# Interface changes in an antibody Fv modelled against a Shewanella arsenate reductase-related protein

## The starting complex

The starting design was an antibody Fv that sat against its target, a Shewanella protein of the arsenate reductase family, mainly through the heavy-chain loops. All structures and all shifts in binding described here came from computation, not from experiment.

Target sequence: MPQCEQNQCVPTAPRDRSIILTLFGIKNCDTVRKARKWIETHQLSVNFHDFREDGLAEKDLQHWCQIAGWETVFNKRSTSFRALSDADKANIDQAKAIQLMLTHPTLIKRPVLVVGEQVLVGFNEAEYKKAFSL

Starting Fv: VH: QVQLVQSGAEVKKPGASVKVSCKASGYTFTGSVYHWVRQAPGQGLEWMGRINPLFNVIKYAPRLQDRVTMTRDTSTSTVYMELSSLRSEDTAVYYCASINRYSAYWGQGTTVTVSS VL: DVVMTQSPLSLPVTLGQPASISCKSSQSLLKNDGLPGLNWFQQRPGQSPRRLIYQVSVRDPGVPDRFSGSGSGTDFTLKISRVEAEDVGVYYCLQILPNLSLFGQGTRLEIK

Co-folded model of the target and the binder:
């Protein structure tokens, strides 16, 4: 039961009060590199989760889709999407998108940044500044 | 939930090879990274390597890299560890483990006994 | 080569008392990417290991809050605030790095 007042979670006793600040992606992706460089330049402490090294949890995809919307997370404009079968491309909803992303992580629009209760998809400097109160 | 079921116990002679399987069920196989860990009788845990089966990204413990091969079969949701040129000191329980940021699941272990 | 050293190797504890287990790296393990990949595992007698803590201080689901992890650089600690009978077993740290992982030697916790 986190207590959040005025955009802050301020615990009075030790408990699981914070979401680990995490940037998700594939290390060598251009937008992921840009986001990581921006984070380093601003001396921010953010954990990096590489899908190839660290895997991909369905719970993370469910969380991102719940907060940001599956259409925002799912990259229909990728070469990975164009390589899918016609059956896979048809009638995609959230459940199907999550299953496709679990088996084809390159369908995930990258990076995904989790900061507090926010999920930012793709790298946008203005949105990052806002999320980190800069 | 993930369940990891390993192949049965093996008795081998020195110089032989052993291949242990670890079949995942109850969750998406390709979303996890699988570790192999062994434990000799009365000893601690020794990390042998890991595989991400979706990308086929494999890292081996340096001490074992010349003798260990890790593979996977995505169609059967199975990862494998093969250890060659067996010695008596390779006698151990061999574990597979699926490790991610929310949970870590372990197989039941496979006893491999190397004796002449 | 990086070596993970645990102490103590044997830890007799009175029920209800705190316990502390140290894991030290021969080299700093903090990465440019932020938090180190240090995990703590428990192995009860006759069982497969179970993870307690990942990323230094984050408890796995279902792990009681009497377990806590801390540390940075080369020095990491697992604490049990009040030892219970079910805590008997061997505790291992595991450092997960991009290219390798290493276990400590293990700490046997016993009720005296």
């Amino acid at each position: 039961m986190p207590q959040c007042e005025q955009n802050q979670c301020v615990p009075t006793a030790p408990r699981d009060r914070s979401i680990i600040l995490t940037l998700f992606g594939i290390k060598n992706c251009d937008t992921v590199r840009k986001a990581r460089k921006w984070i380093e330049t601003h001396q921010l402490s953010v954990n990096f989760h590489d899908f190839r090294e660290d895997g991909l949890a369905e719970k993370d995809l469910q969380h991102w889709c719940q907060i940001a919307g599956w259409e925002t997370v799912f990259n229909k404009r990728s070469t990975s999407f164009r390589a899918l079968s016609d059956a896979d491309k048809a009638n995609i909803d959230q459940a199907k998108a999550i299953q496709l992303m679990l088996t084809h992580p390159t369908l995930i629009k990258r990076p995904v940044l989790v900061v507090g209760e926010q999920v930012l998809v793709g790298f946008n400097e203005a949105e990052y500044k806002k999320a980190f109160s800069l | 939930q993930v369940q990891l079921v390993q192949s049965g116990a093996e008795v081998k002679k020195p110089g032989a090879s052993v291949k242990v399987s670890c079949k995942a069920s109850g969750y998406t196989f390709t979303g996890s990274v699988y570790h192999w860990v062994r434990q000799a009788p009365g000893q601690g845990l020794e990390w042998m390597g890991r595989i991400n089966p979706l990308f086929n990204v494999i890292k081996y413990a340096p001490r074992l890299q010349d003798r260990v091969t890790m593979t996977r079969d995505t169609s059967t949701s199975t990862v494998y560890m093969e250890l060659s040129s067996l010695r008596s000191e390779d006698t151990a329980v061999y574990y597979c483990a699926s490790i991610n940021r929310y949970s870590a699941y372990w197989g039941q272990g496979t006893t491999v006994t190397v004796s002449s | 080569d990086v070596v993970m050293t645990q102490s103590p190797l044997s830890l007799p504890v009175t029920l209800g008392q705190p316990a502390s287990i140290s894991c030290k790296s021969s080299q700093s393990l903090l990465k440019n990417d932020g938090l180190p990949g240090l995990n703590w595992f428990q192995q009860r007698p006759g069982q497969s290991p179970r993870r307690l803590i990942y990323q230094v201080s984050v408890r796995d689901p279902g792990v009681p809050d009497r377990f806590s992890g801390s540390g940075s650089g080369t020095d990491f600690t697992l604490k049990i605030s009040r030892v219970e009978a079910e805590d008997v077993g061997v505790y291992y740290c595991l450092q997960i790095l991009p290219n390798l992982s290493l276990f400590g030697q293990g700490t046997r916790l016993e009720i005296k």

Numbering runs sequentially along each chain rather than by an antibody convention. Binder residues carry the prefix VH or VL, and all others belong to the target.

In CDR-H1, VH G31 formed a backbone-to-backbone hydrogen bond with target L56, and VH V33 lay against D54. In CDR-H2, VH R50 made a salt bridge with E53, VH N52 hydrogen-bonded to the backbone of F51 and R52, and VH L54 and VH F55 met the surface around P105. CDR-H3 converged on target D60, through a salt bridge from VH R101 and a hydrogen bond from VH Y102. The light chain contributed VL D33, paired with target R36.

Each candidate was compared with the parent sequence, meaning the best design at that point.

## CDR-H2, CDR-H3 and the light-chain loops

When VH F55Y + VH R101N + VL D33I was introduced into the starting design, predicted binding declined sharply. No reliable bound arrangement emerged, so the new contacts could not be read. Previously, VH F55 had rested on target F51, R52 and P105, VH R101 on F24 and H49, and VL D33 on F48. The changes also removed the charges that had paired with D60 and R36, but no single one could be blamed, and the candidate was discarded.

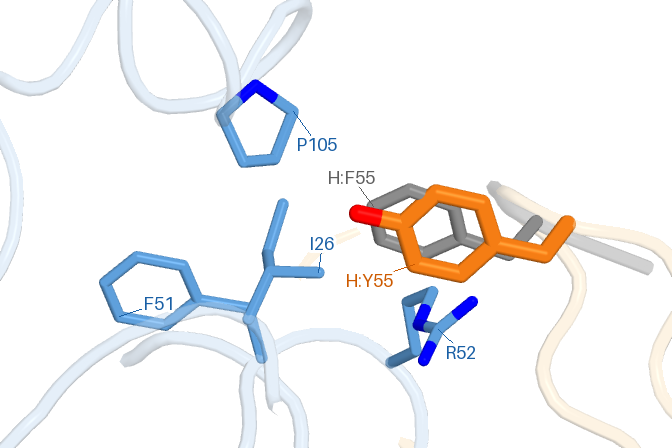
VH F55Y, laid onto the earlier pose, is shown near target I26, F51, R52 and P105, with the old side chain gray, the new one orange and target residues blue. Dashes in these pictures mark polar contacts in a single prediction; only those that persist from model to model count as bonds in the text.

What happened with VH L54V was that predicted binding went up. The leucine in CDR-H2 had touched target T103 and P105; the valine kept only P105, while neighbouring VH F55 gained I26. The shorter side chain may have let the aromatic ring settle further into this largely nonpolar patch. This candidate became the parent sequence.

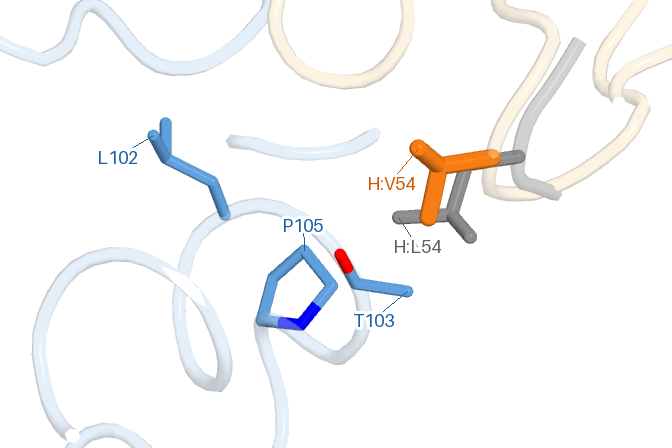
VH L54V is shown with target L102, T103 and P105.

The candidate carrying VL S57R matched the parent sequence in computed affinity. The serine in CDR-L2 had made no lasting contact, whereas the arginine reached target I19. An isoleucine offers nothing to a positive charge, which may explain why the contact brought no benefit. The change was not kept.

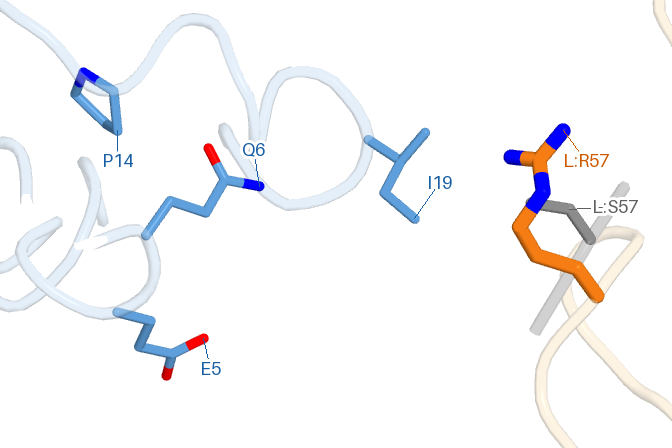
VL S57R is shown with target E5, Q6, P14 and I19.

Once VL D33S was made, the binder was expected to grip the target about as tightly as the parent sequence did. In CDR-L1, the salt bridge to target R36 became a hydrogen bond, and VL L35 came against N47. The charge pair thus appeared dispensable, although the parent sequence was retained.

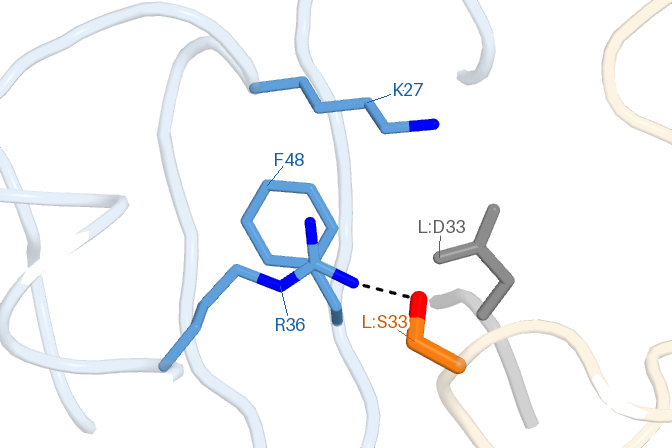
VL D33S is shown with target K27, R36 and F48.

In terms of predicted binding, VL Q55N left the binder on par with the parent sequence. The CDR-L2 glutamine had grazed target N47, and the shorter asparagine grazed S18 instead, with VL L35 again meeting N47. One marginal contact had replaced another, and the change was set aside.

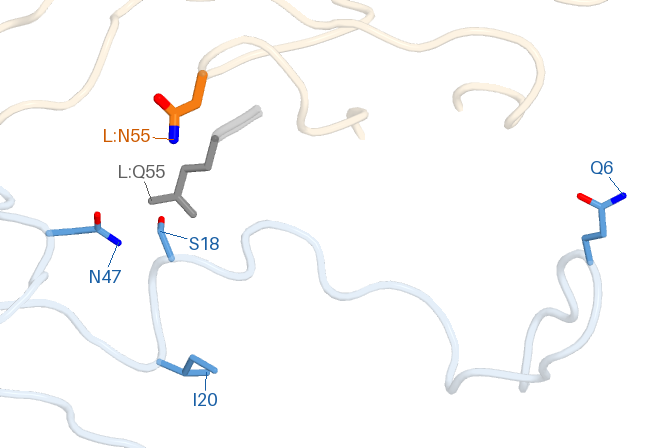
VL Q55N is shown with target Q6, S18, I20 and N47.

## The CDR-H2 surface and the light-chain edge

With VH F55Y alone in place, the target was predicted to be engaged less well than by the parent sequence. Phenylalanine had contacted target I26, F51, R52 and P105, but tyrosine held only R52 and P105. VH V54 also lost P105, and VH V57 lost R52. The added hydroxyl was probably hard to accommodate in this hydrophobic site and displaced the loop, so phenylalanine stayed.

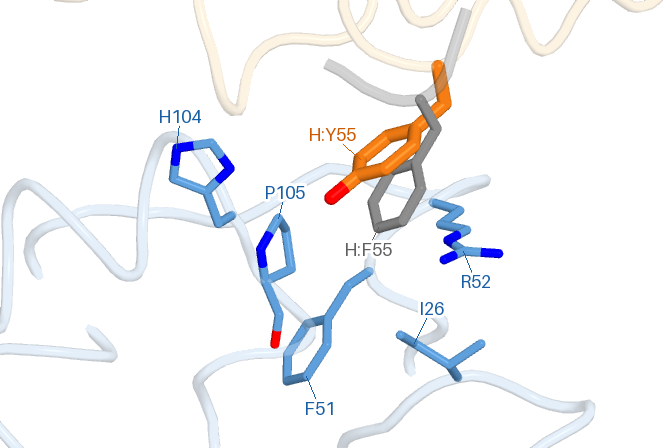
VH F55Y is shown with target I26, F51, R52, H104 and P105.

When VL V58Y was introduced, modelled binding held steady. The CDR-L2 valine had only skimmed target P14; the tyrosine hydrogen-bonded to its backbone and lay along P14, R15 and R17. Meanwhile, VL D33 lost its salt bridge with R36. The broader contact produced no net gain and was not adopted.

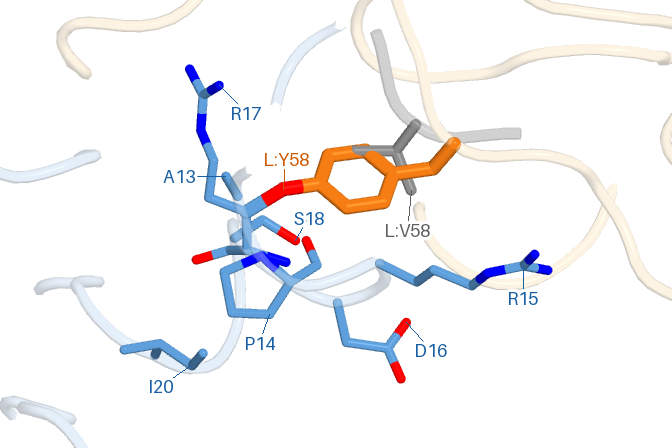
VL V58Y is shown with the target stretch from A13 to S18 and with I20.

The effect of VH R50L was that predicted binding went down steeply. The CDR-H2 arginine had formed a salt bridge with target E53, whereas leucine found no stable partner. VH K59 came into contact with E53 but evidently did not compensate. This acidic residue seemed to need a well-placed positive charge, and the arginine was retained.

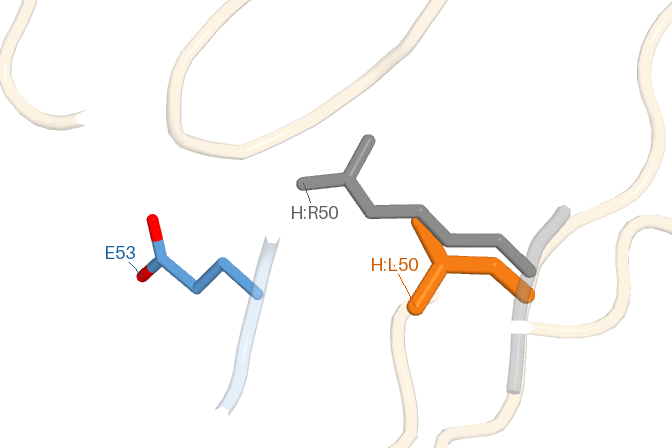
VH R50L is shown with target E53.

The VL D33Y candidate had a computed affinity level with that of the parent sequence. The salt bridge with target R36 gave way to glancing contacts with V46, N47 and F48. Since both a small serine and a bulky tyrosine were tolerated, the position appeared permissive. The parent sequence was unchanged.

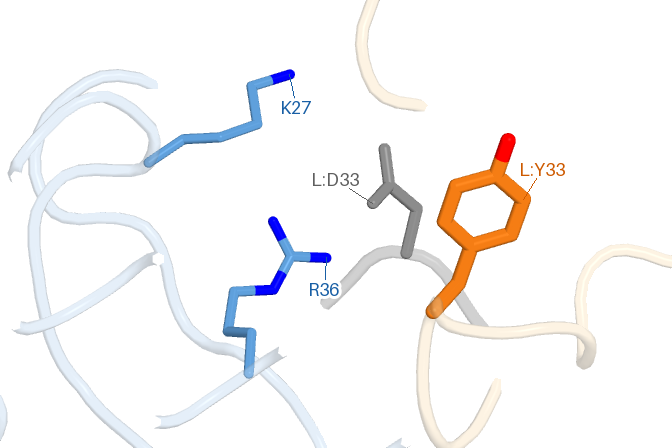
VL D33Y is shown with target K27 and R36.

## CDR-H1 and nearby light-chain positions

Once VH G31Y was made, the binder was expected to hold the target far more loosely than the parent sequence did. Glycine had bonded backbone to backbone with target L56, and with tyrosine the complex could not be modelled with confidence. So close an approach may leave no room for a large ring, or may need a conformation that glycine adopts more easily. The candidate was dropped.

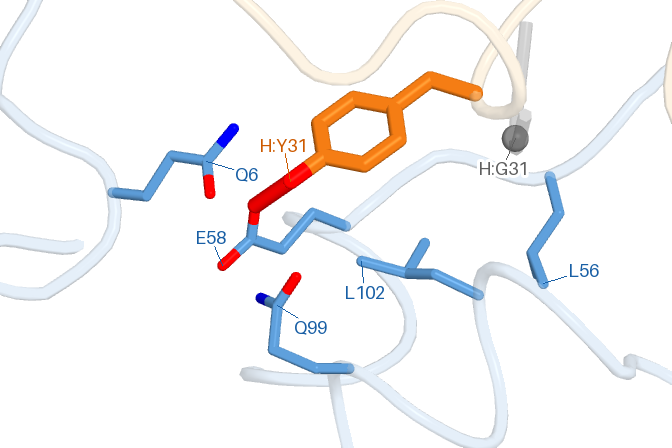
VH G31Y is shown with target Q6, L56, E58, Q99 and L102.

As to predicted binding, VH T28P + VH T30N + VL R59G made the binder comparable to the parent sequence. VH P28 brushed target E58, as the threonine had. VH N30 turned a faint approach to L102 and T103 into a hydrogen bond and closer contact with T103, while VL position 59 remained unengaged. Elsewhere, VL D33 met F48 and VL Q55 hydrogen-bonded to S18. These additions yielded no overall advantage, and none of the changes was kept.

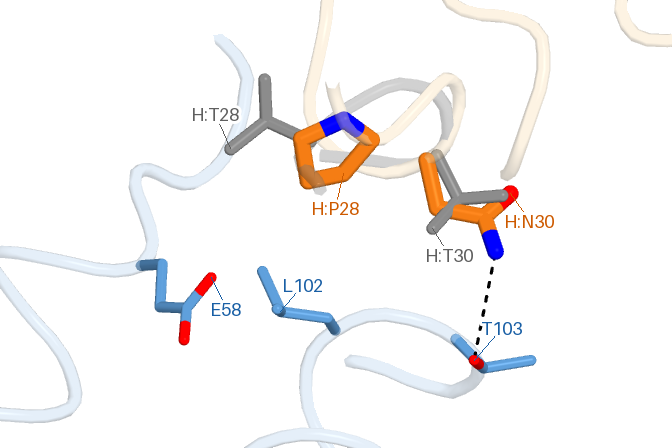
VH T28P and VH T30N are shown with target E58, L102 and T103.

With VL P36L in place, the modelled binder engaged the target about as well as the parent sequence did. Neither residue at this CDR-L1 position made a persistent contact, and the loss of the contact between VH R101 and target F24 had no evident cost. The proline remained.

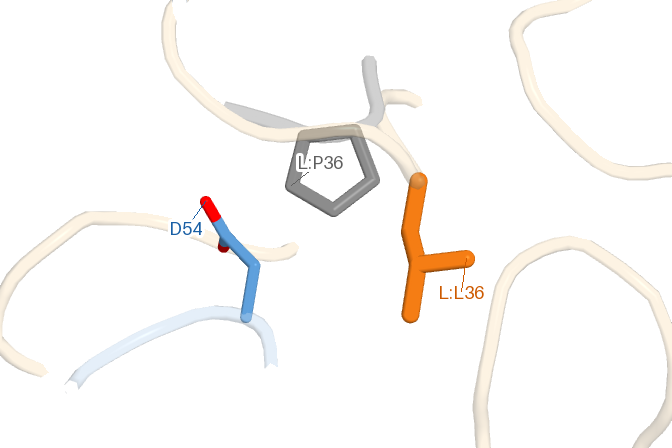
VL P36L is shown with target D54.

## CDR-L2 and the heavy-chain charge pairs

When VL S57L was introduced, predicted binding improved. Where serine had been unengaged, leucine lay against target P11 and P14. The pose shifted, and VH R101 added close contact with D60 to its salt bridge. Proline rings suit a nonpolar partner, which may explain why leucine helped where arginine had not, although the repositioning could also have contributed. This candidate became the parent sequence.

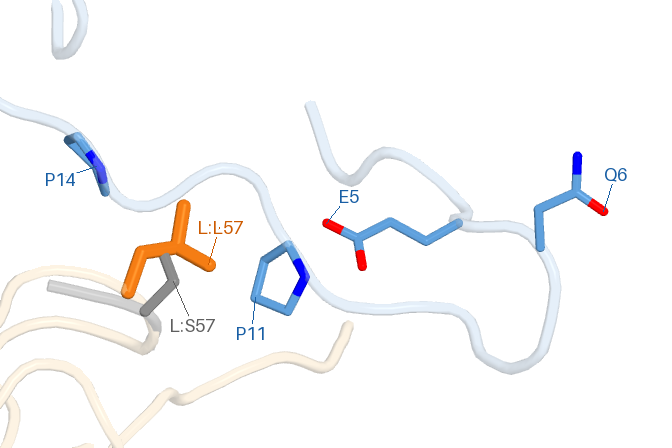
VL S57L is shown with target E5, Q6, P11 and P14.

What followed VH R101Y was a large fall in predicted binding. Tyrosine preserved the CDR-H3 contacts with target F24 and H49 and added R17, but lost D60 and its salt bridge. Covering the strand residues was apparently insufficient without the charge pair, an inference consistent with the earlier candidate containing VH R101N. The arginine was kept.

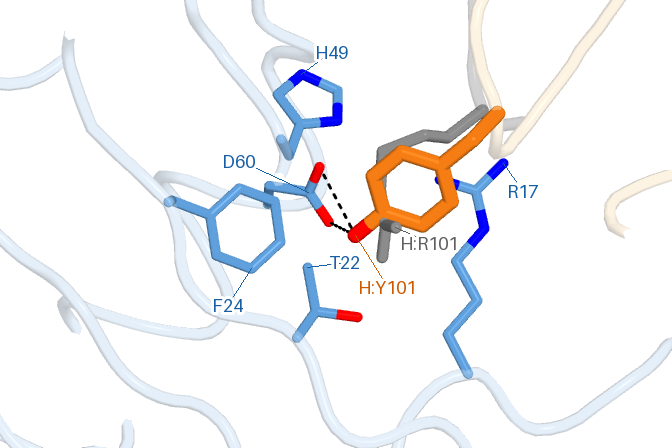
VH R101Y is shown with target R17, T22, F24, H49 and D60.

The candidate combining VH V57H + VL D33Q + VL R59D had a higher computed affinity than the parent sequence. VH H57 kept the valine's contact with target R52 and added a hydrogen bond to E53. VL Q33 left R36 and F48 for contact with Q43 and a backbone hydrogen bond with S45. VL D59, replacing an unengaged arginine, made a salt bridge and a backbone-to-backbone hydrogen bond with R15. VL V58 gained D16, while VL L57 lost P14. The charge reversal plausibly suited the basic R15, but the individual contributions were not separated. All three changes were carried forward.

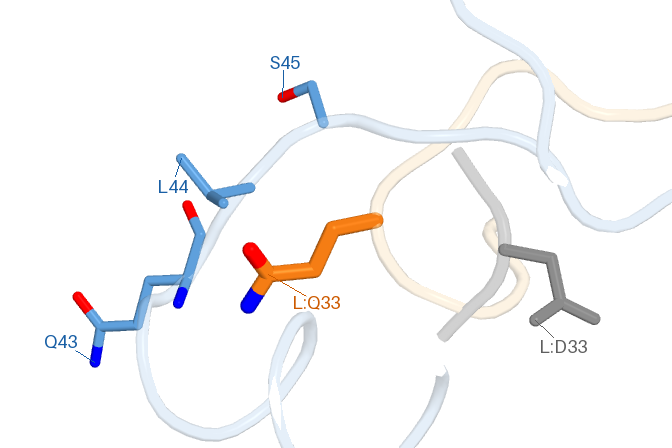
VL D33Q is shown with target Q43, L44 and S45, with the old binder laid onto the new pose.

## The resulting complex

This last candidate was the best overall and was predicted to bind far better than the starting design. It carried VH L54V + VH V57H + VL D33Q + VL S57L + VL R59D.

Final Fv: VH: QVQLVQSGAEVKKPGASVKVSCKASGYTFTGSVYHWVRQAPGQGLEWMGRINPVFNHIKYAPRLQDRVTMTRDTSTSTVYMELSSLRSEDTAVYYCASINRYSAYWGQGTTVTVSS VL: DVVMTQSPLSLPVTLGQPASISCKSSQSLLKNQGLPGLNWFQQRPGQSPRRLIYQVLVDDPGVPDRFSGSGSGTDFTLKISRVEAEDVGVYYCLQILPNLSLFGQGTRLEIK

Its confidently modelled interface preserved the heavy-chain core and extended across the target's N-terminal segment. VL L57 now rested on target I19, and VL L35, VL Q55 and VL V58 gathered around I20.

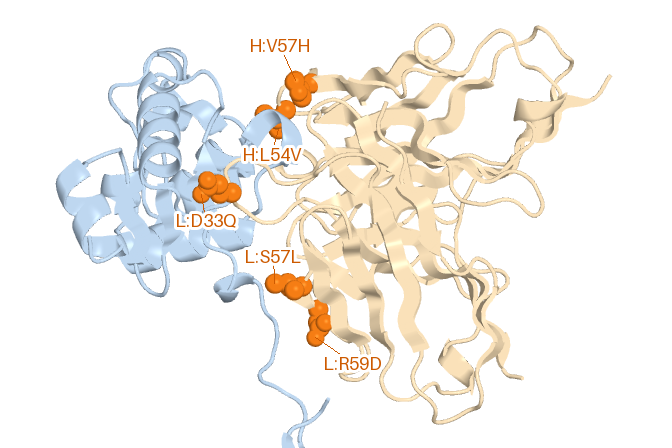
The whole final complex is shown with the target pale blue, the binder pale orange and the side chains that differ from the start as orange spheres.

## What the target asks of a binder

The predictions favored arginines at VH 50 and VH 101, facing target E53 and D60, and glycine at VH 31 beside the L56 backbone. The patch around target I26, F51 and P105 was best served by phenylalanine at VH 55 with a compact valine at VH 54. VH N52 and VH Y102 supplied hydrogen bonds in both the starting and final complexes, but were never varied.

Along the target's N-terminal segment, the predictions favored nonpolar leucine at VL 57. Aspartate at VL 59, histidine at VH 57 and glutamine at VL 33 were supported only as a group, and the salt bridge to target R36 appeared optional. The models argued against uncharged replacements for either heavy-chain arginine, a bulky residue at VH 31 and a hydroxyl on the VH 55 ring, and they showed that extra peripheral contacts did not by themselves raise predicted affinity.